# Replacements at an antibody interface with TFB5

The surface covered by this antibody Fv comprised two helices, a loop and nearby strand residues of TFB5, a subunit of general transcription and DNA repair factor IIH, here from Mortierellaceae. It offered hydrophobic side chains, a histidine and several acidic residues.

Target sequence: MVKAVKGVVIKCDTSVKEIILGLNQHGNFILEDLDETHVFVDASCVEQLRVDIDQILNENTYNVEEANK

Starting antibody: VH: QVQLQQSGPRLVRPSQTLSLTCAISGDSLSNPKASWSWIRQSPSRGLEWLGRTLRLSKFRNDYAVSVKSRITVNPDTSRNQFTLQLNSVTPEDTALYYCARTGGPGSFRGLYFDYWGQGTLVTVSS VL: QSALTQPASVSGSPGQSITISCTGTSSNVGFKDNVSWYQQHPDKAPKVLLYEVSKRPSGVSSRFSGSKSGNTASLTISGLQAEDQADYHCSSLTSSRTWVFGGGTKLTVL

Predicted complex (target, then binder):
């Protein structure tokens, strides 16, 4: 049986890719892990994923500054 | 064995904040292979997932769209517990509230609620 | 109105088999294999019966089996027993990292 699924390829650096893989552990939204800088995800998750990625990147920047103290 | 023990008030006035606590024993709130949810049950809507907290680099929250503007789930690692705060409640928030864990041995994708708290019936009434 | 559709009630006699359906959409039941089923006796918390459509946790009887076709998942209970009389809920993780539940099915064993 063939089933069409609407998705989006995200091109990202490896650090963002790691964030996406971590989020996917709890959400199973990745359709295909293409390579180190590309991942195919369900179209409906893209907006929330952008919000989550931005939040995590901001948190990691803050954490790095505190850890270096 | 994992156990989830709930506490909190059972009567809340309309427009106030509903607050419940779920204490965890037999597992860590920071377990990276688990997430910690609040679910409620009412005769008219059945079971309804509200939101969760989970640990990646820091704690993150996922919320149901229906309550996203009013809900906060707060982790407290020092007490190994997490709380539900639901603002601006109405009588339609009257329900039996459960906390629950998602996770399972070796599973990272097919998450399910394997442990549940005992339930707390919260009535929202003037 | 619940996101997943289940029959409100089903009934069967001891020894019979019954099937409870759970119909959703391509963004939940039809999205990968993240369907789970819960049994709930009166005044008790739900207890997981199946996860990933058809897998049973340790301690769950093999009388409980599950399947999925398209956007519809099914729970089958064979060899009905009196203690199977309970409410049954289906649930699915969605592609948006949320969960949705069915409205529940009351099973009566006659």
């Amino acid at each position: 049986m063939v089933k069409a699924v609407k998705g989006v390829v995200i091109k990202c650096d490896t650090s963002v890719k790691e964030i996406i893989l971590g989020l996917n552990q709890h959400g199973n939204f990745i359709l295909e892990d293409l390579d180190e800088t590309h991942v195919f995800v369900d179209a409906s998750c893209v907006e929330q994923l952008r919000v989550d990625i931005d939040q995590i990147l901001n948190e990691n920047t803050y954490n790095v500054e505190e850890a270096n103290k | 064995q994992v156990q989830l023990q709930q506490s909190g008030p059972r009567l809340v006035r309309p427009s106030q904040t509903l607050s419940l606590t779920c204490a965890i024993s037999g597992d860590s709130l920071s377990n990276p292979k688990a997430s910690w949810s609040w679910i409620r049950q009412s005769p008219s809507r059945g079971l309804e997932w509200l939101g969760r907290t989970l640990r990646l680099s820091k704690f993150r929250n996922d919320y149901a769209v229906s309550v996203k503007s009013r809900i906060t789930v707060n982790p407290d690692t020092s007490r190994n517990q997490f709380t539900l705060q639901l603002n601006s409640v109405t009588p339609e928030d009257t329900a039996l509230y459960y906390c629950a864990r998602t996770g399972g041995p070796g599973s990272f994708r097919g998450l399910y609620f394997d442990y549940w708290g005992q339930g707390t019936l919260v009535t929202v009434s003037s | 109105q619940s996101a997943l559709t289940q029959p409100a009630s089903v009934s069967g006699s001891p020894g019979q088999s019954i099937t409870i359906s759970c119909t959703g959409t391509s963004s939940n039941v039809g999205f990968k294999d993240n369907v789970s089923w819960y049994q709930q006796h009166p005044d008790k918390a739900p207890k997981v019966l199946l996860y990933e459509v058809s897998k049973r946790p340790s301690g769950v009887s093999s009388r409980f089996s599950g399947s999925k076709s398209g956007n519809t998942a099914s729970l089958t209970i064979s060899g009905l027993q009196a203690e199977d009389q309970a409410d049954y809920h289906c649930s699915s993780l969605t592609s948006s990292r949320t969960w949705v539940f069915g409205g529940g099915t009351k099973l009566t064993v006659l």

All structures were computed, and every verdict on binding was a prediction from a modelled interface, not a measurement. Numbering ran sequentially along each chain. Each step was compared with the parent, the best design up to that point.

## Step 1: heavy-chain Arg60Phe/light-chain Phe31Glu

Heavy-chain Arg60 formed salt bridges with target Asp52 and Glu59, while light-chain Phe31 lay against target Phe29 and Asp42. The model suggested that Arg60Phe/Phe31Glu left affinity far lower than before. No reliable binding pose emerged. Removing a positive charge and adding a negative one probably suited this acidic surface poorly.

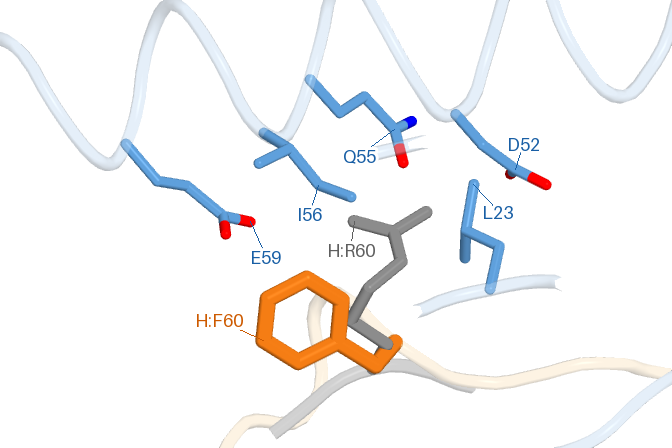
Heavy-chain Arg60Phe is overlaid on the parent's pose near target Asp52 and Glu59, with the old side chain gray, the new one orange and target residues blue. Each close-up shows one of several predicted models, with close polar atoms joined by dashes; the description keeps to bonds found in a majority of the models.

## Step 2: heavy-chain Arg55Tyr

Heavy-chain Arg55, in CDR-H2, had no stable contact with the target. If Arg55Tyr was introduced, binding was predicted to improve, and the variant became the parent. The tyrosine only grazed target His26, too little to explain the gain. The benefit may have been indirect, since heavy-chain Lys58 acquired a salt bridge to target Glu59, although hydrogen bonds to target Asn60 and Asn63 were lost.

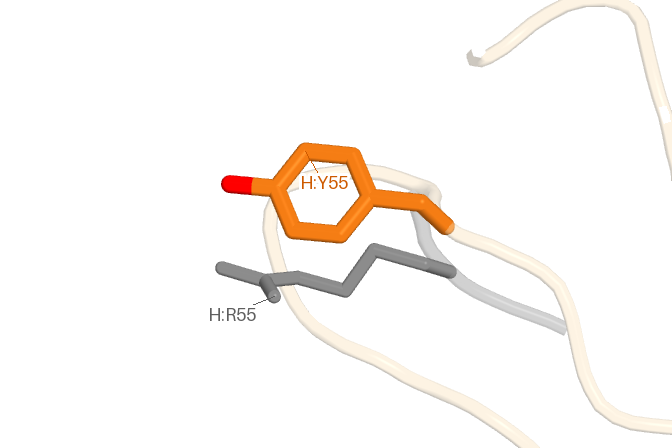
Heavy-chain Arg55Tyr is shown with no target residue near enough to draw.

## Step 3: heavy-chain Ser57Asp/light-chain Thr98Arg

Neither heavy-chain Ser57 nor light-chain Thr98 consistently touched the target. The Ser57Asp/Thr98Arg variant was a keeper, predicted to bind better, and both replacements were carried forward. The aspartate rested against target Ile19 and the arginine hydrogen-bonded to target Gln48, while heavy-chain Phe108 gained contact with target Asn24 and Asn28. Either replacement, or both, could have been responsible.

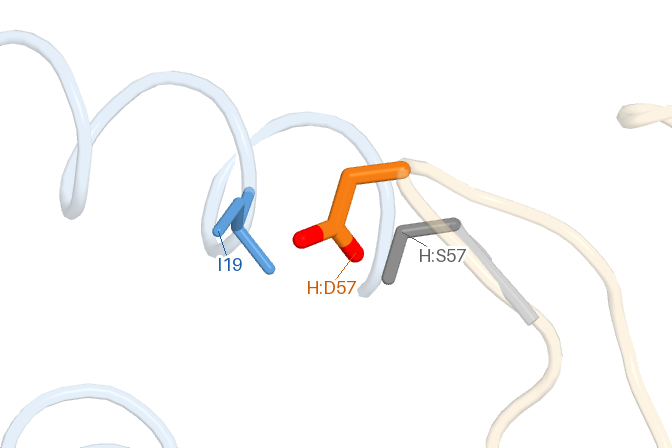
Heavy-chain Ser57Asp is shown beside target Ile19.

## Step 4: heavy-chain Leu56Ser/Arg60Asn

Heavy-chain Leu56 covered target Gly22 and Leu23, and heavy-chain Arg60 paired with target Glu59. Under Leu56Ser/Arg60Asn, predicted affinity moved sharply downward. The antibody could not be placed with confidence. Short, neutral polar side chains presumably supplied neither the hydrophobic cover nor the charge pairing.

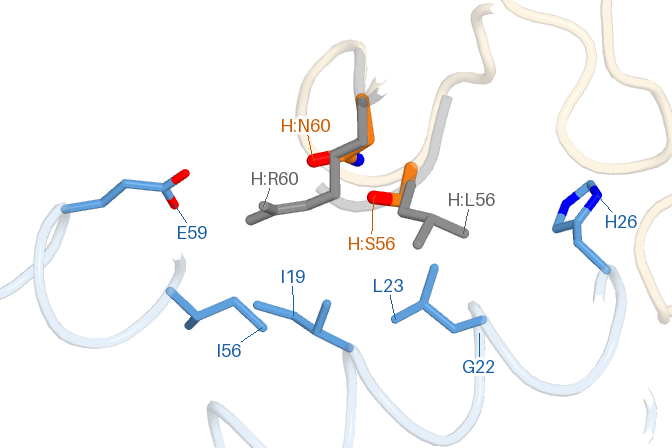
Heavy-chain Leu56Ser/Arg60Asn is overlaid on the parent's pose near target Gly22, Leu23 and Glu59.

## Step 5: heavy-chain Lys58Ile

Heavy-chain Lys58 made a salt bridge with target Glu59. The model suggested that Lys58Ile left affinity lower than the parent's. Isoleucine leaned on target Gln55 instead, a contact that apparently did not repay the loss of the ion pair.

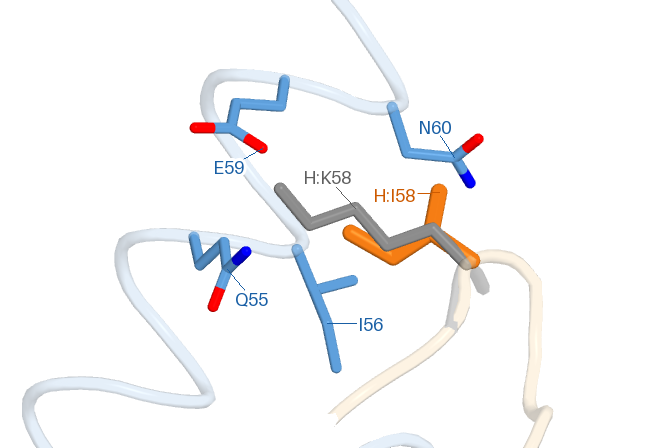
Heavy-chain Lys58Ile is shown near target Gln55 and Glu59, with the parent overlaid on the new pose.

## Step 6: heavy-chain Pro32Val/Arg60Lys

The backbone of heavy-chain Pro32 hydrogen-bonded to target His26, and heavy-chain Arg60 bridged to target Glu59. With Pro32Val/Arg60Lys introduced, binding was expected to weaken greatly. No dependable pose was found, even though the charge was conserved. Lysine may have lacked arginine's reach, or valine may have reshaped CDR-H1; the pair could not separate these explanations.

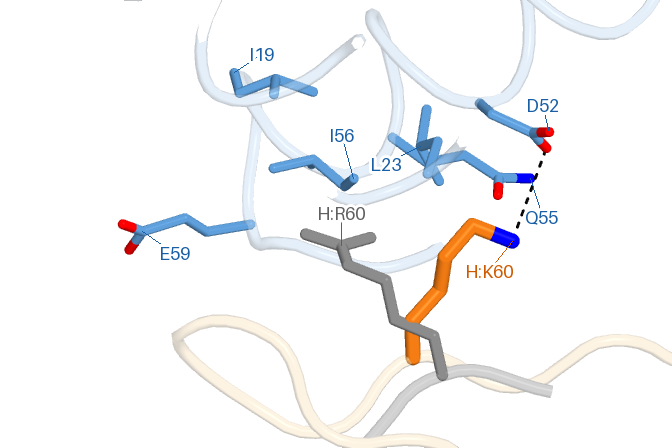
Heavy-chain Arg60Lys is shown near target Asp52, Ile56 and Glu59.

## Step 7: light-chain Arg97Trp/Arg98Gln

Light-chain Arg97 lay along target Leu23, His26 and Gly27 and paired with target Asp52, while light-chain Arg98 hydrogen-bonded to target Gln48. The Arg97Trp/Arg98Gln variant was dropped, with far worse predicted binding. Its placement was uncertain. Taking two positive charges from CDR-L3 plausibly reduced attraction, and tryptophan's bulk may have added to the cost.

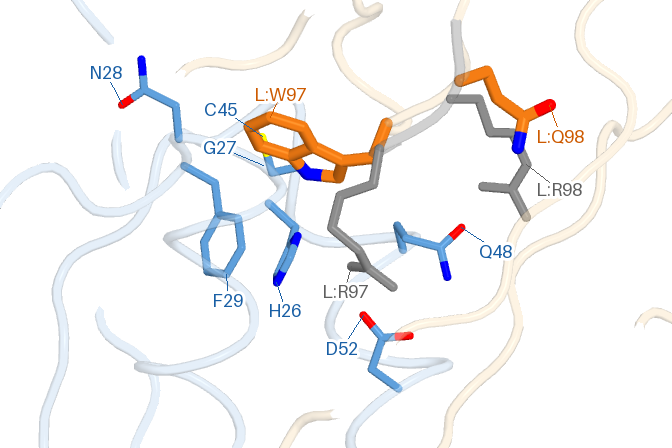
Light-chain Arg97Trp/Arg98Gln is overlaid on the parent's pose near target His26, Gln48 and Asp52.

## Step 8: light-chain Arg97Asn

Here light-chain Arg97, the partner of target Asp52, was replaced alone. Under Arg97Asn, computed affinity fell steeply. The antibody adopted a different pose, in which the asparagine hydrogen-bonded to target Arg50 and Asp54 and touched target Val51. Arginine's long stem and charged tip had probably anchored the original arrangement, so the new hydrogen bonds reflected displacement.

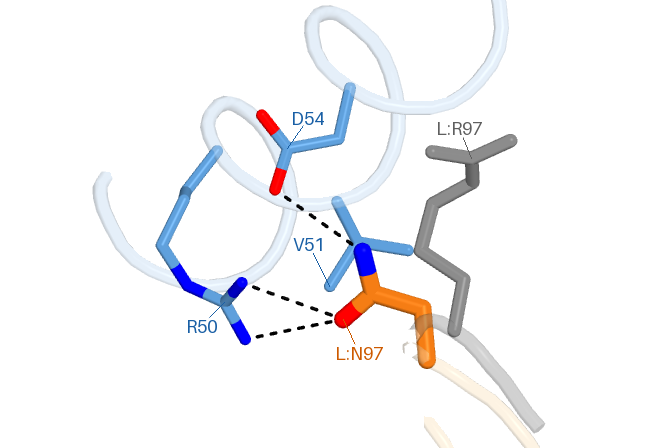
Light-chain Arg97Asn is shown near target Arg50, Val51 and Asp54, with the parent overlaid on the new pose.

## Step 9: heavy-chain Leu56Ile/light-chain Phe31Tyr

Heavy-chain Leu56 touched target Gly22 and Leu23, and light-chain Phe31 touched target Asp42 and Cys45. The model suggested that Leu56Ile/Phe31Tyr left affinity about where it was, so the parent stayed. Isoleucine additionally reached target Ile19, whereas tyrosine kept target Cys45 but lost Asp42. The replacements could have been individually neutral or could have cancelled out.

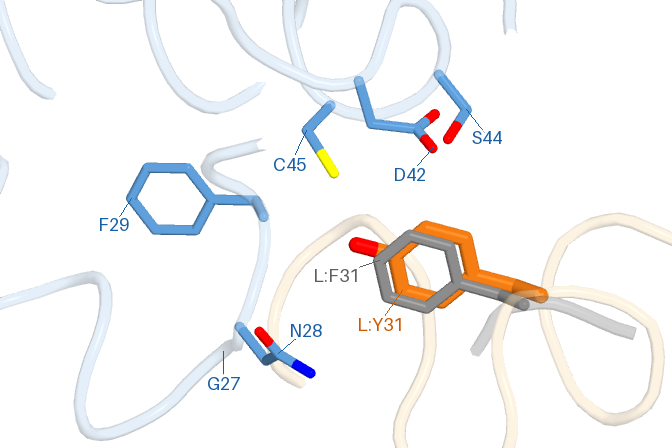
Light-chain Phe31Tyr is shown near target Phe29, Asp42 and Cys45.

## Step 10: heavy-chain Asp57Gly

Heavy-chain Asp57 sat against target Ile19. If Asp57Gly was introduced, binding was predicted to become much weaker. Glycine made no lasting contact, and light-chain Arg97 slipped off target Leu23 and His26. Beyond removing a side chain, glycine may have loosened CDR-H2 and shifted the wider interface.

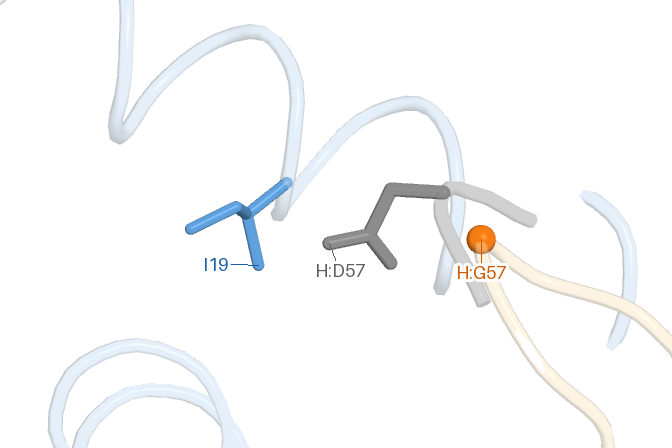
Heavy-chain Asp57Gly is shown beside target Ile19.

## Step 11: light-chain Ser95Asp

Light-chain Ser95 nestled against target Ser44. The Ser95Asp variant was one to drop, modelled as binding far worse. It yielded no trustworthy pose. A larger, negatively charged group probably fitted poorly in a region that included target Asp42.

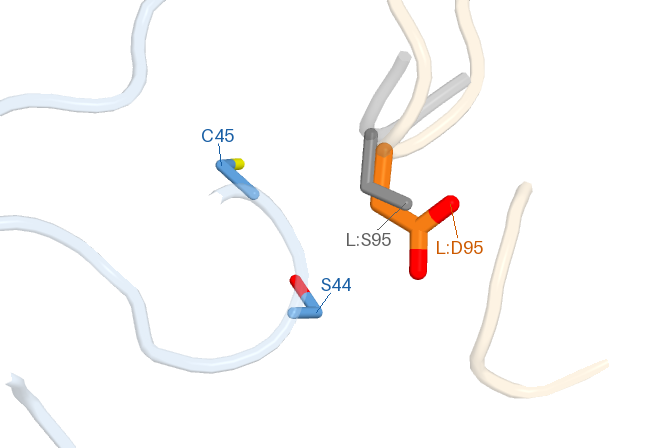
Light-chain Ser95Asp is overlaid on the parent's pose near target Ser44 and Cys45.

## Step 12: light-chain Phe31Tyr/Arg97His

Light-chain Phe31 contacted target Asp42 and Cys45, and light-chain Arg97 held its salt bridge to target Asp52. Under Phe31Tyr/Arg97His, predicted affinity moved far downward. The pose was unresolved. Histidine, shorter than arginine and mostly uncharged, was the likelier cause given step 8, though it was not tested alone.

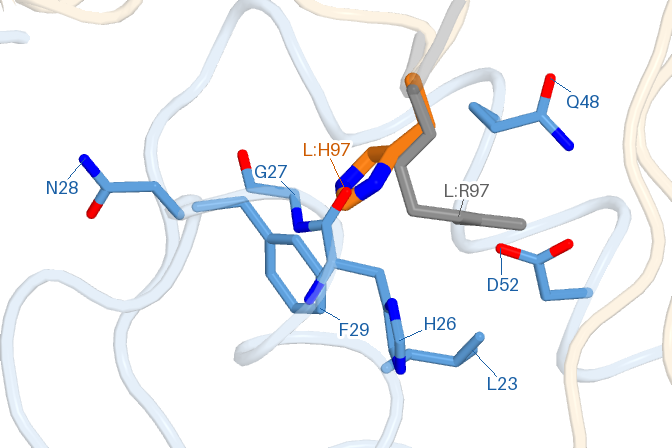
Light-chain Arg97His is overlaid on the parent's pose near target Leu23, His26 and Asp52.

## Step 13: heavy-chain Leu56Phe/Asp57Asn

Heavy-chain Leu56 and Asp57 together covered target Ile19, Gly22 and Leu23. The model suggested that Leu56Phe/Asp57Asn left affinity much lower than before. Phenylalanine reached all of these and target Ile56, but asparagine had no steady partner, and light-chain contacts with target Ser44 and Cys45 disappeared. Broader local packing may have come at the expense of fit elsewhere.

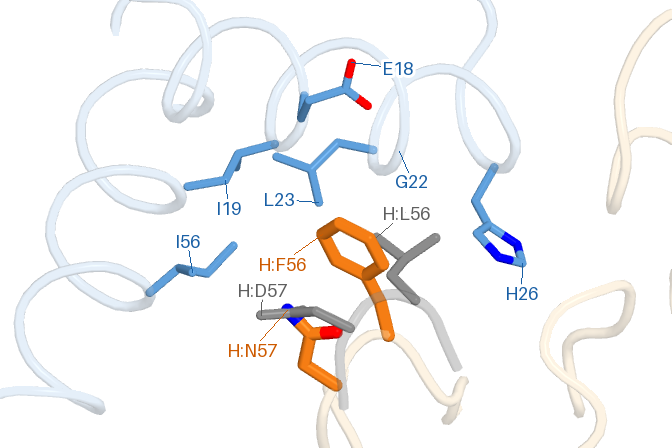
Heavy-chain Leu56Phe/Asp57Asn is shown near target Ile19, Gly22, Leu23 and Ile56.

## Step 14: heavy-chain Leu111Thr

Heavy-chain Leu111, in CDR-H3, pressed against target His26. With Leu111Thr in place, binding was expected to weaken severely. The modelling settled on no clear pose. Threonine, shorter and more polar, probably could not cover the histidine as leucine had.

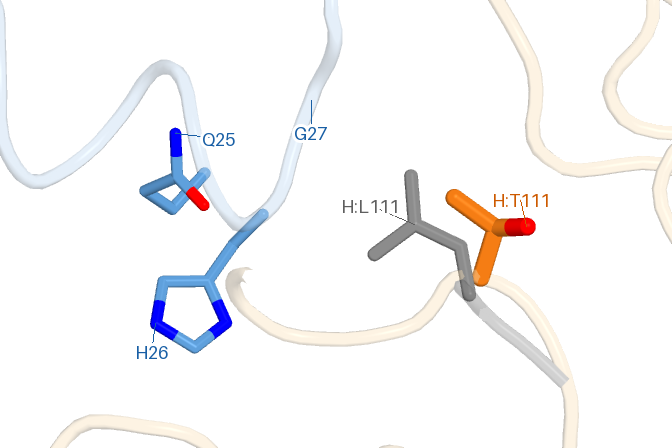
Heavy-chain Leu111Thr is overlaid on the parent's pose near target Gln25, His26 and Gly27.

## Step 15: light-chain Ser96Pro

Light-chain Ser96 touched target Gln48. The Ser96Pro variant was discarded, its predicted binding far worse. No convincing complex resulted. Proline restricts the backbone and lacks an amide hydrogen, so it may have distorted the loop that positioned light-chain Arg97 and Arg98.

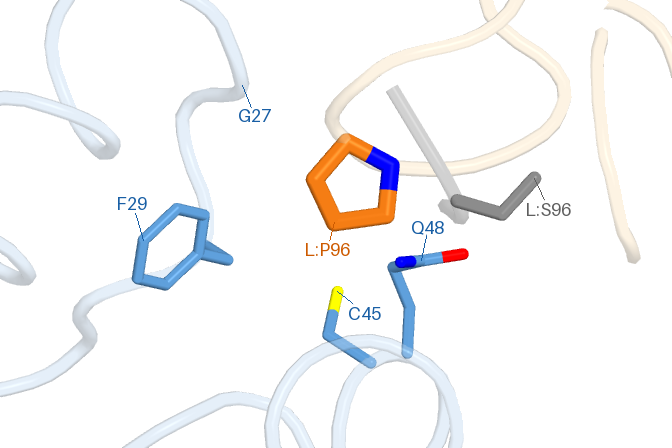
Light-chain Ser96Pro is overlaid on the parent's pose near target Phe29, Cys45 and Gln48.

## Step 16: heavy-chain Leu56Ile

Heavy-chain Leu56, lying over target Gly22 and Leu23, was now replaced alone. Under Leu56Ile, predicted affinity moved upward, and the variant became the parent. Isoleucine kept those contacts and added target Ile19, suggesting that its branching better matched the helix surface. By inference, light-chain Phe31Tyr had offset this benefit in step 9.

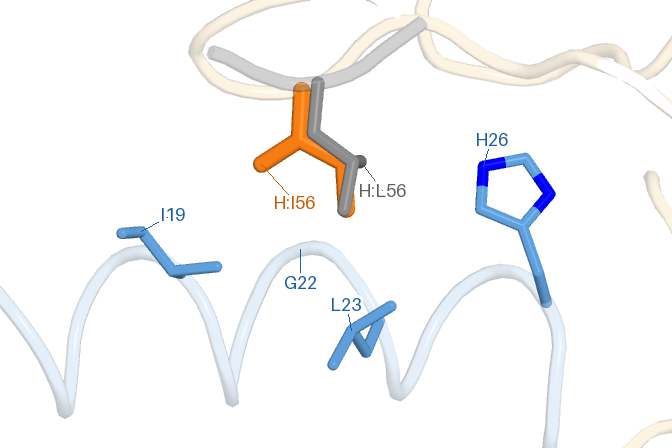
Heavy-chain Leu56Ile is shown near target Ile19, Gly22 and Leu23.

## Step 17: light-chain Lys32Glu

Light-chain Lys32 formed a salt bridge with target Asp42. The model suggested that Lys32Glu left affinity far below the parent's. The variant could not be reliably positioned. Reversing the charge presumably turned attraction into repulsion.

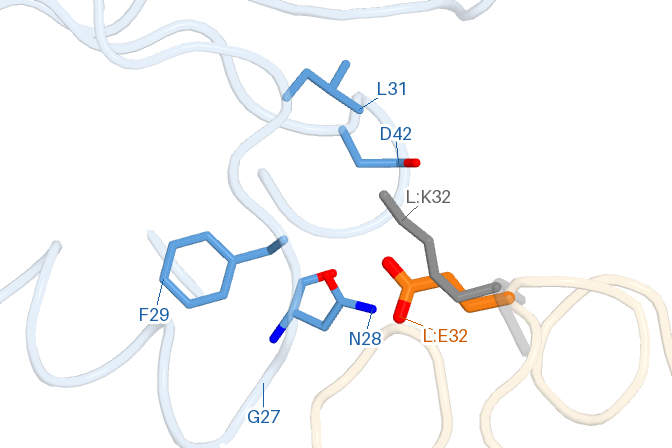
Light-chain Lys32Glu is overlaid on the parent's pose near target Asn28 and Asp42.

## Step 18: heavy-chain Lys58Arg

Heavy-chain Lys58 still paired with target Glu59. If Lys58Arg was introduced, binding was predicted to stay about the same, and the parent was retained. Arginine preserved the salt bridge. Together with step 5, this suggested that positive charge mattered more here than exact shape.

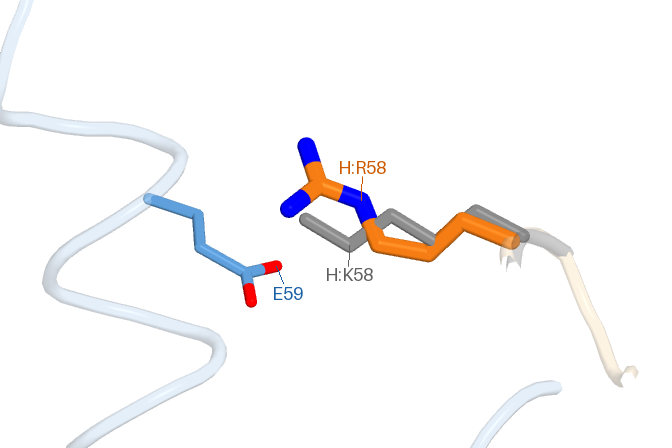
Heavy-chain Lys58Arg is shown beside target Glu59.

## The resulting antibody

The best design came from step 16 and was predicted to bind far better than the start, with a confidently modelled interface. It carried heavy-chain Arg55Tyr/Leu56Ile/Ser57Asp and light-chain Thr98Arg.

Final antibody: VH: QVQLQQSGPRLVRPSQTLSLTCAISGDSLSNPKASWSWIRQSPSRGLEWLGRTLYIDKFRNDYAVSVKSRITVNPDTSRNQFTLQLNSVTPEDTALYYCARTGGPGSFRGLYFDYWGQGTLVTVSS VL: QSALTQPASVSGSPGQSITISCTGTSSNVGFKDNVSWYQQHPDKAPKVLLYEVSKRPSGVSSRFSGSKSGNTASLTISGLQAEDQADYHCSSLTSSRRWVFGGGTKLTVL

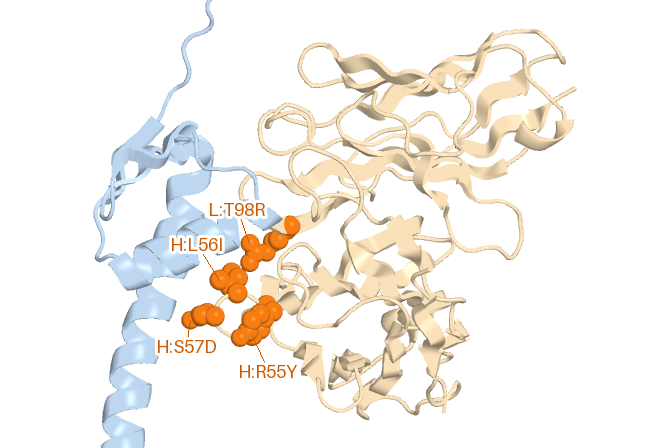
The whole final complex is shown with the target pale blue, the antibody pale orange and side chains that differ from the start as orange spheres.

## What this target wanted from a binder

The predictions favored positive side chains opposite the target's acids: light-chain Arg97 at Asp52, light-chain Lys32 at Asp42, and lysine or arginine at heavy-chain position 58 facing Glu59. Heavy-chain Arg60 also appeared worth keeping, although it was only replaced alongside other residues.

They also favored aliphatic cover, with heavy-chain Ile56 over target Ile19, Gly22 and Leu23, and heavy-chain Leu111 against target His26. Heavy-chain Tyr55 was preferred to arginine for unclear reasons, and heavy-chain Asp57 and light-chain Arg98 helped when introduced together.

The changes to avoid, according to the predictions, were acids at light-chain positions 32 and 95, glycine at heavy-chain position 57, proline at light-chain position 96, and shorter polar side chains in place of light-chain Arg97 or heavy-chain Leu111.